The target is L-fucose mutarotase from Pseudonocardiaceae, possibly a single domain of it: MIRSVDPRLPPDVLFLLWAMGHGDEVAVVDSCYLVGQDGQLRGTVVQMGGADILQAVRAVLSAVQLDTSFVADPVRQVEHAESGPSCEVRRAVQVEVDDALGFRCSIAAVPHREFHEQVRNCYGLILTGDAREQGNFILRKGLDVTPSSVLSPNGQRSP

The starting design is an 84-residue minibinder: HLLRRPSMTNEEIREKIIRFARNTAEVFRERAKNSGRPVDYEQLKARLRNFMQKMRDYFPGVFTEEEVDEIVDRVIEEFKEEQQ

The predicted pose of the binder on its target:
């Protein structure tokens, strides 16, 4: 299926997201994330230096479906303190996730060490220009679906 | 006017697409290493073909159907050679 993509997506981000298969994951991380210091990343790093975390998450959601068929928490965030910018970013990303899905899909928090291990296992990583050190996310790609050919009168929305 | 293009040439687009195809093979290598199981080459091949077809659809004229098969085979052969 070819989805309508945001024309502002950098080509490398589009290539990454479309090279992913279902069940593959992508990390979206702030500019301070120390790629390569945690051993070898197994996946591809692409840069989105002109974007903050929220903009990068929106870009991912515009190009891929989240995996709501096989996991309960297709979006996860590194655990942060209960207040501050990390909480604000989480709330904003939660709105984007829920809007993309059409229903509430809670973002699970992951302890720092476990989060870094999960990032190492991602298909790829989007390194943003977000200088706030407080909002790193992993998103799991679901199945690509072709908009159903519509023989029924219901629910015709342009894709 | 219509000859004004984005920042990438067709050759640059092709090279980036091939790079991402190679990255997919590397993901399969790491998964096999972590699981202790051999690489599933049939699954890798199917995944690369699907990716390449998506790229043909999005970038008309950058690859022929024959080139898709050639690139998939080349990526797999390069990957197998690196295992030795």
């Amino acid at each position: 299926m070819i989805r309508s993509v945001d024309p502002r997506l950098p080509p490398d981000v589009l290539f990454l997201l479309w090279a992913m298969g279902h069940g593959d994951e992508v990390a979206v991380v702030d500019s301070c994330y120390l790629v390569g210091q945690d051993g070898q990343l197994r996946g591809t790093v692409v840069q989105m230096g002109g974007a903050d975390i929220l903009q990068a998450v929106r870009a991912v959601l515009s190009a891929v479906q989240l995996d709501t068929s096989f996991v309960a928490d297709p979006v996860r965030q590194v655990e942060h303190a209960e207040s501050g910018p990390s909480c604000e970013v989480r709330r904003a990303v939660q709105v984007e996730v829920d809007d993309a899905l059409g229903f509430r899909c809670s973002i699970a928090a992951v302890p720092h060490r476990e989060f870094h291990e999960q990032v190492r296992n991602c298909y790829g990583l989007i390194l943003t220009g977000d200088a706030r050190e407080q909002g790193n996310f992993i998103l799991r790609k679901g199945l690509d679906v072709t908009p159903s050919s519509v023989l029924s009168p219901n629910g015709q929305r342009s894709p | 006017h219509l000859l004004r293009r984005p920042s990438m040439t067709n050759e640059e687009i092709r090279e980036k697409i091939i790079r991402f195809a190679r990255n997919t093979a590397e993901v399969f290598r790491e998964r096999a290493k972590n699981s202790g199981r051999p690489v599933d080459y049939e699954q890798l091949k199917a995944r690369l073909r699907n990716f390449m077809q998506k790229m043909r659809d999005y970038f008309p004229g950058v690859f022929t159907e024959e080139e898709v098969d050639e690139i998939v085979d080349r990526v797999i052969e390069e990957f197998k050679e690196e295992q030795q």

The site centres on a helical stretch of the target from P11 to A19, bordered by D24, R42, T44, V46, C122, Y123, K141 and D144. The binder meets it mainly with two helices. All structures and effects described here come from computation and may not match real binding.

Is I13T predicted to help or harm binding? Neither, really. Binder I13, in the first helix, only grazes target F15, and threonine makes no lasting contact. Binder Y58 also leaves target V5, at no apparent cost. The starting design remains the running best.

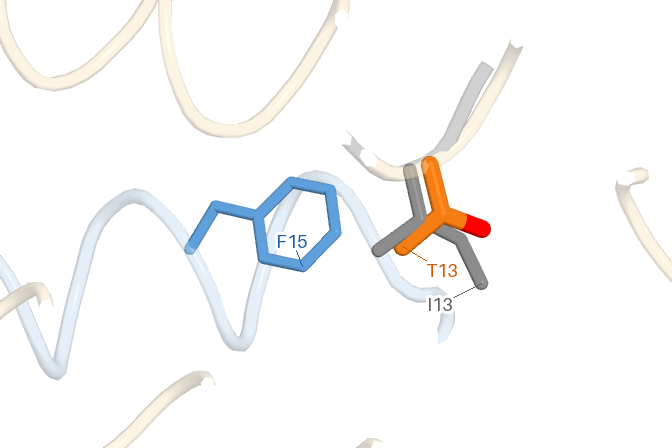
I13T beside target F15, with the old side chain in gray, the new one in orange and target residues in blue. Only one of the repeated predictions is pictured each time, with dashes for its possible hydrogen bonds; the text counts only contacts that most of the models share.

Where does M8E belong: stronger binder, weaker binder or no change? Weaker binder, by prediction. The binder's loop residue M8 rests against target P11, while the glutamate version cannot be placed reliably. A charge probably suits that nonpolar ring poorly.

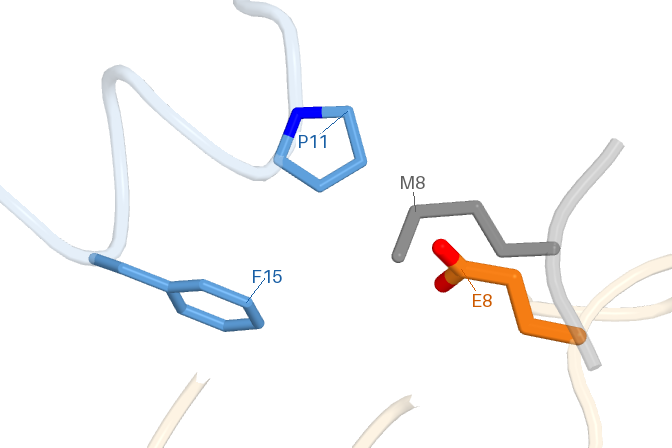
M8E near target P11 and F15.

How does R19W/N34H change predicted binding? It leaves binding about as is. In the binder's first helix, position 19 trades a salt bridge with target D12 for packing against target T44, and position 34 stays at the fringe, brushing target R42. The new packing may offset the lost bridge. Neither mutation is kept.

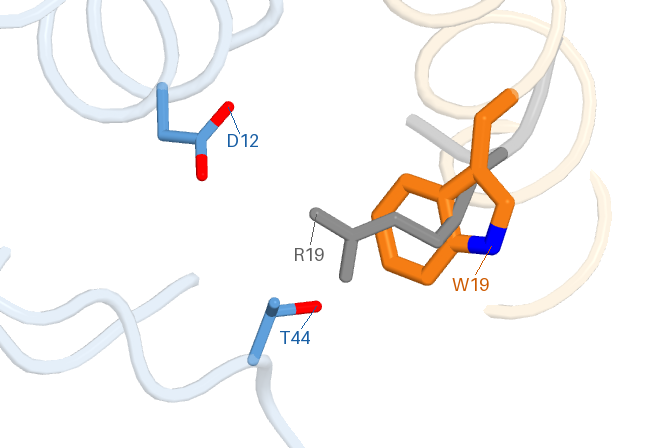
R19W with target D12 and T44.

Does N23L/F51L push the modelled affinity up or down? Down. Binder N23 hydrogen-bonds to target T44, and F51, in the second helix, lies against target W18 and A19. Leucine offers neither a polar group nor a broad ring, so either swap could explain why the pose becomes uncertain.

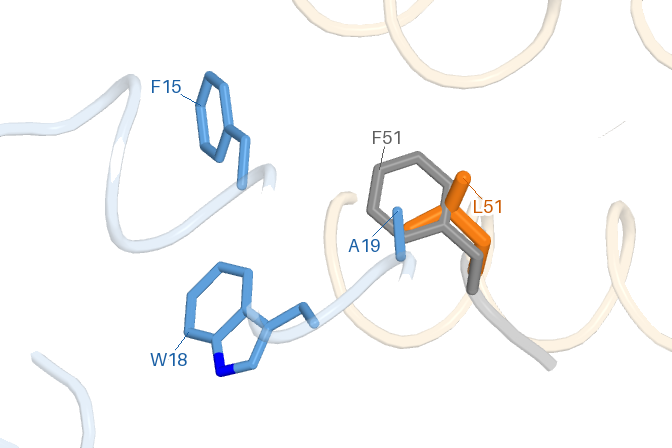
F51L with target F15, W18 and A19.

Could R31M/K54E cost the binder some of its grip? Yes, the predicted grip loosens sharply, and no dependable pose emerges. Binder R31 pairs with target D24, while K54 pairs with target D144 despite the like charge of nearby K141. Both bridges are removed, and glutamate may also repel D144.

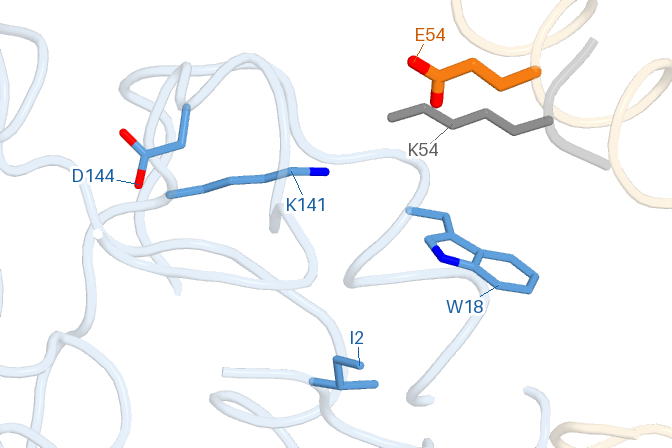
K54E among target W18, K141 and D144.

Should we expect F20L to help or harm? It harms predicted binding. From the first helix, binder F20 spreads across target D12, F15, L16, T44 and V46. Leucine leaves the placement in doubt, suggesting that hydrophobicity alone cannot replace the ring.

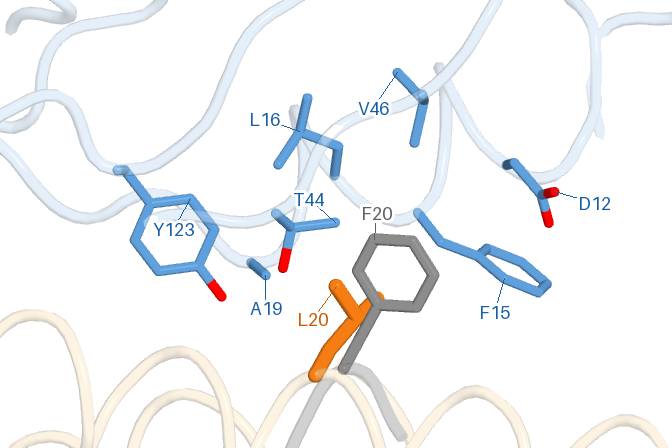
F20L facing target D12, F15, L16, T44 and V46.

Does K16R/R47Q make a stronger binder, a weaker one or no difference? A much stronger one, as computed. Binder R16 retains the lysine's bridge to target D12 and its packing on F15. In the second helix, Q47 still touches target G21 and bonds to the A19 backbone, but meets D24 through a hydrogen bond instead of a salt bridge. Binder M8 and Y58 let go of target P11 and V5, respectively.

A neutral amide may fit better where binder R31 already pairs with D24, though the contacts do not settle which mutation matters. Both enter the running best.

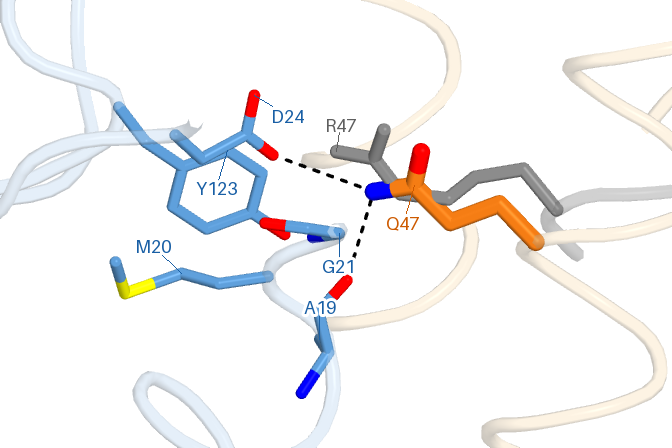
R47Q with target A19, G21 and D24.

What does H1S/R31L do to predicted binding? It erodes binding badly, leaving no trustworthy pose. The binder's terminal H1 hardly reaches target P7, whereas R31 bridges to target D24. Losing that bridge is the likelier cause, although the mutations are not tested apart.

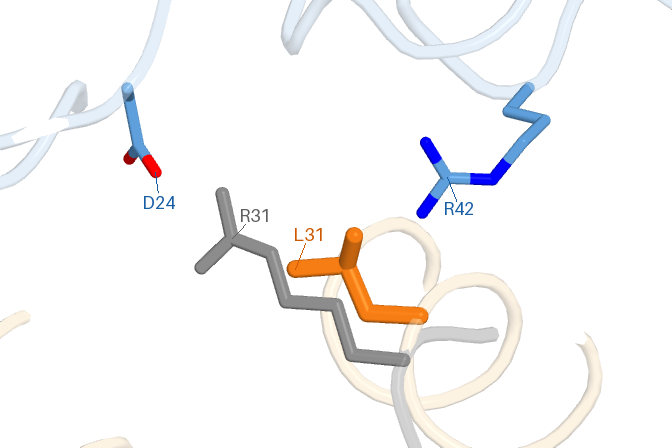
R31L near target D24 and R42.

Which way does Q47V/F59W move the expected affinity? Far down, with the pose unresolved. Valine cannot make binder Q47's hydrogen bonds to target A19 and D24. Tryptophan, replacing the loop residue F59, may be too bulky against target F15. Either could be responsible.

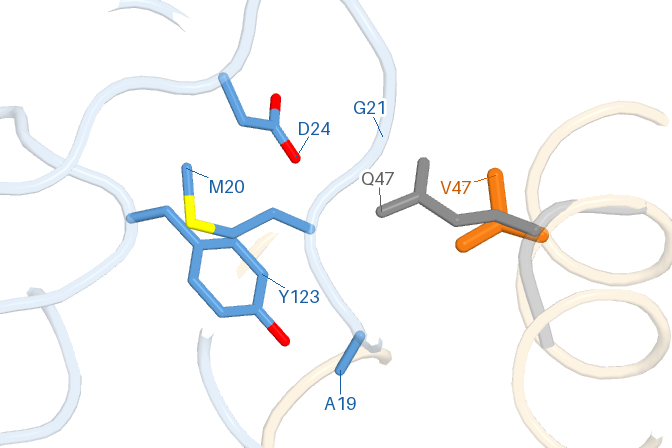
Q47V, laid onto the earlier design's pose, with target A19, G21 and D24.

Might L3K/K54L loosen the modelled grip? No, it stays much as before. The binder's loop position 3 gives up target P11 and L14, while M8 returns to P11 and R16 adds packing on target D12. Binder L54 keeps touching target W18, shedding both the attraction to D144 and the repulsion from K141, which perhaps cancel. The running best is unchanged.

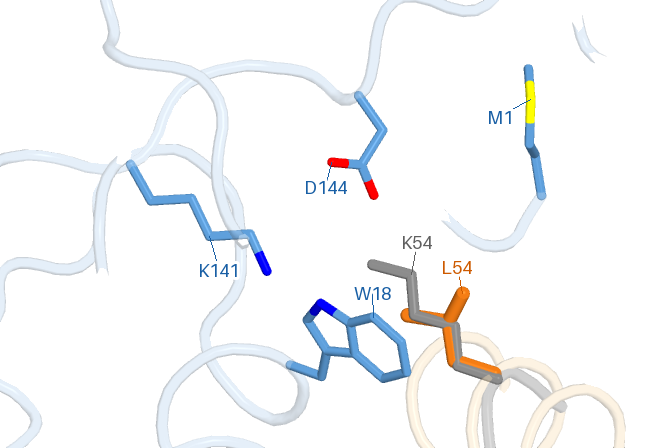
K54L with target W18, K141 and D144.

Does F20H/E42A help or harm in the prediction? It helps. Binder H20 loses target V46 but still covers D12, F15 and L16, and adds a hydrogen bond to D12. Binder M8 regains target P11. Position 42, in the second helix, has no stable target contact either way, so the polar ring is the likelier, though unproven, contributor. Both mutations join the running best.

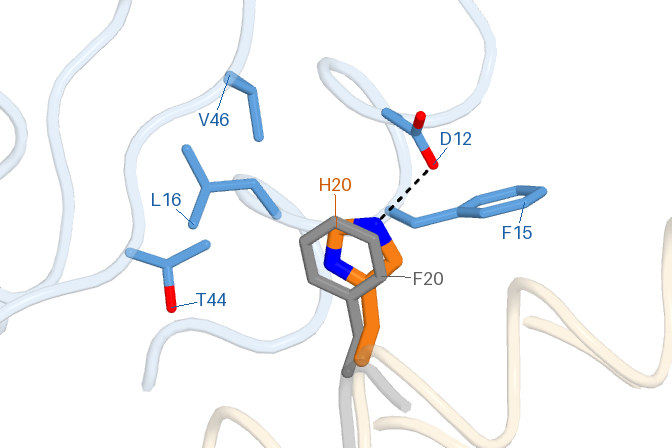
F20H with target D12, F15, L16 and V46.

Is H20Y/F59M a stronger binder, a weaker one or the same? Weaker, the prediction says. Binder Y20 bonds to both the side chain and backbone of target D12, M59 stays on target F15, and Y58 gains contact there. Yet binder R19 loses its D12 bridge and M8 leaves target P11. The longer tyrosine may disturb its neighbours, though methionine could share the blame.

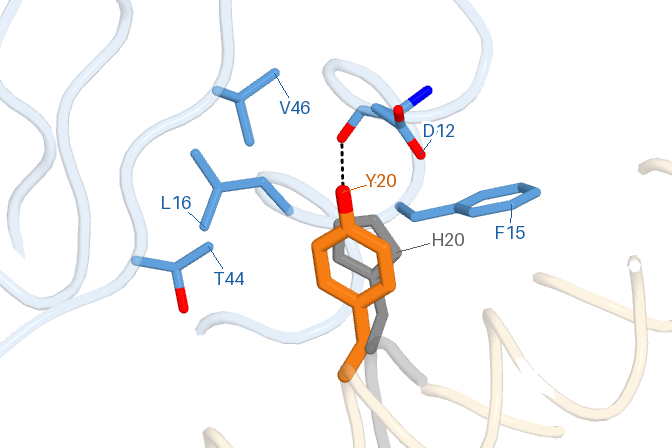
H20Y with target D12, F15 and L16.

How does M8Y/N23Q alter computed binding? It erodes it. Binder position 8 still rests on target P11, and position 23, by now only skimming target T44, does the same as glutamine. These contacts do not explain the decline.

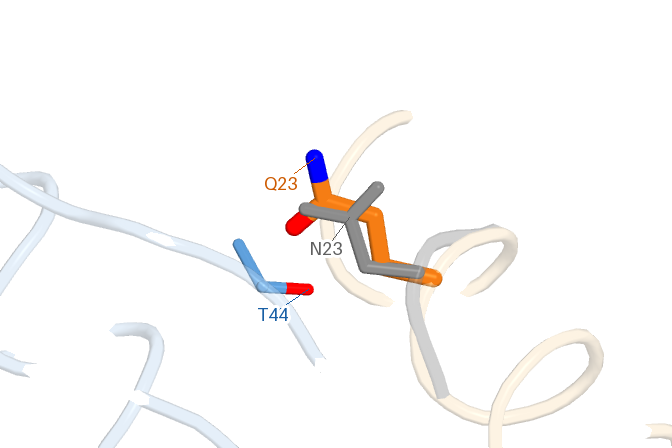
N23Q beside target T44.

Would R19T/F51L raise or lower the predicted affinity? It lowers it greatly, and the binder has no convincing placement. The mutations remove binder R19's bridge to target D12 and F51's ring from target F15, W18 and A19. The earlier design with W19 tolerates losing that bridge, while both designs with L51 suffer, so suspicion leans toward F51L.

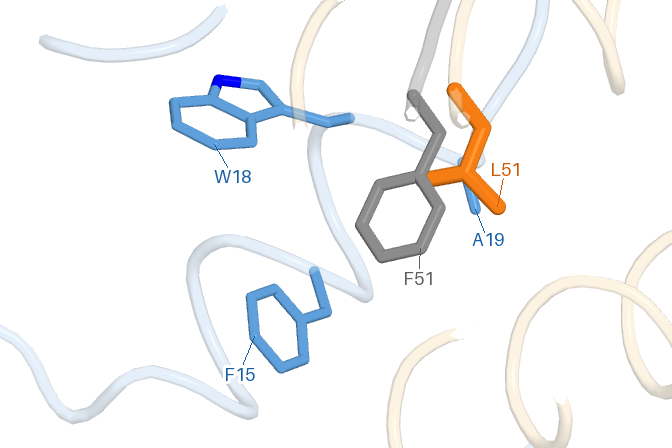
F51L against target F15, W18 and A19.

Could N23T weaken the binder's hold? Yes, the predicted hold loosens a great deal. Both side chains make only glancing contact with target T44, so the contacts give no clear reason. Leucine and glutamine here also appear in poorer designs, hinting that asparagine's particular shape and polarity matter.

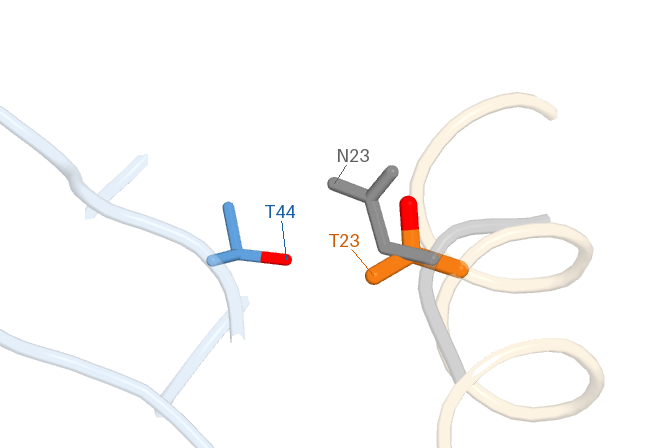
N23T beside target T44.

Is V27F expected to help or harm? It helps. In the binder's first helix, valine touches target Y123, while phenylalanine reaches both Y123 and C122. The larger ring probably covers more of this loop's nonpolar surface, and it is carried into the running best.

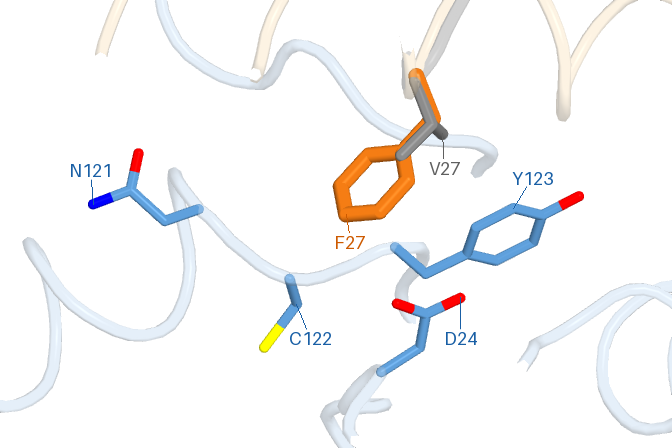
V27F with target C122 and Y123, the old binder laid onto the new pose.

Where would you place H20V: stronger, weaker or unchanged? Weaker, as modelled. Valine holds only target F15, abandoning L16 and the hydrogen bond to D12. The pose shifts, breaking binder R19's bridge to D12 and a hydrogen bond that binder N23 makes to target T44 in the running best. Valine seems too short to anchor this helix.

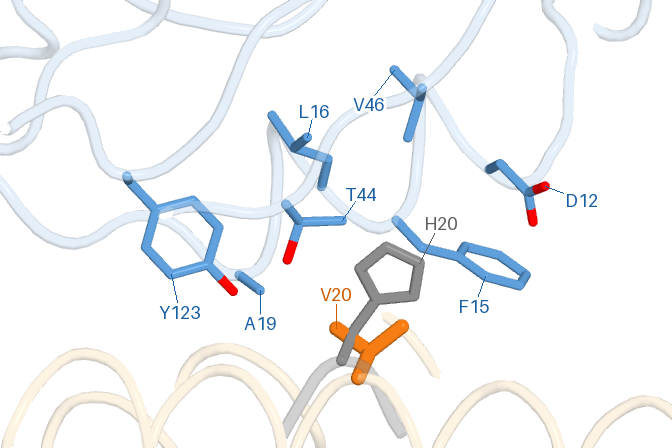
H20V with target D12, F15, L16 and T44.

What becomes of predicted binding with N50D/M55F? It erodes. In the second helix, binder N50 hydrogen-bonds to target D144, whereas aspartate sets one negative charge beside another. Binder F55 keeps methionine's contacts with target F15 and W18, but Y58 loses target L14. Repulsion is a plausible cause, as is crowding by the new ring.

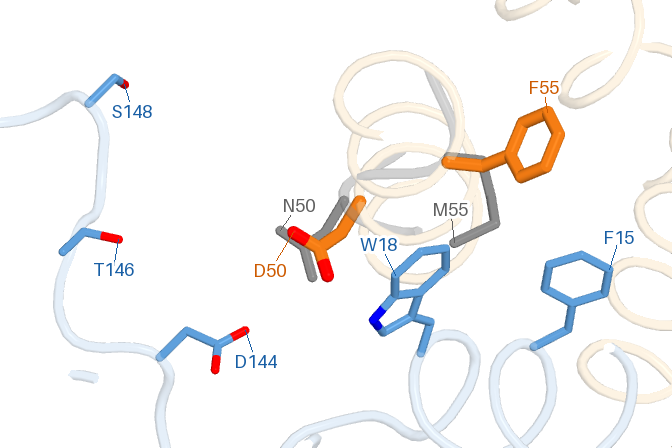
N50D/M55F with target F15, W18 and D144.

The best design overall carries K16R/F20H/V27F/E42A/R47Q. It is predicted to bind far better than the start, with a confidently modelled interface: HLLRRPSMTNEEIRERIIRHARNTAEFFRERAKNSGRPVDYAQLKAQLRNFMQKMRDYFPGVFTEEEVDEIVDRVIEEFKEEQQ

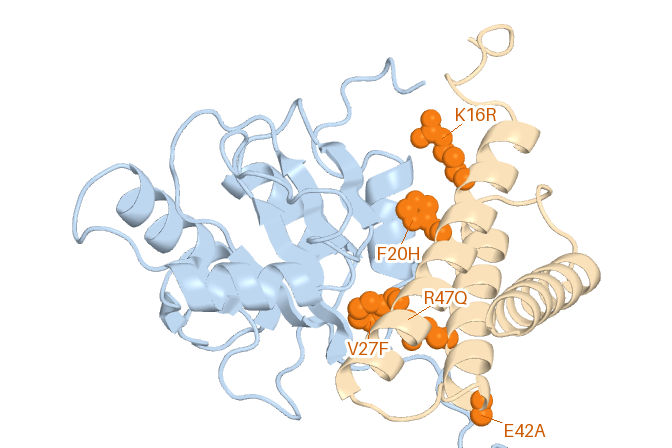
The final complex, with the target in pale blue, the binder in pale orange and side chains that differ from the start as orange spheres.

The predictions favor a binder that covers target F15 and W18 with nonpolar side chains, here I17, F51, M55, Y58 and F59, with M8 on target P11 and an aromatic ring at 27 against target C122 and Y123. Binder position 20 does best with histidine, a compact ring that both packs and hydrogen-bonds to target D12, which also pairs with binder R16 and R19. Around this core, the favored polar partners are binder R31 and Q47 for target D24, N23 for target T44, and N50 for target D144.

The predictions discourage aliphatic side chains at binder position 20, threonine at 23 and glutamate at 8. Less certainly, since these mutations come in pairs, they also discourage tyrosine at 20, leucine at 51, nonpolar residues at 31 or 47, and acids facing target D144. Binder positions 3, 13 and 34 appear more forgiving.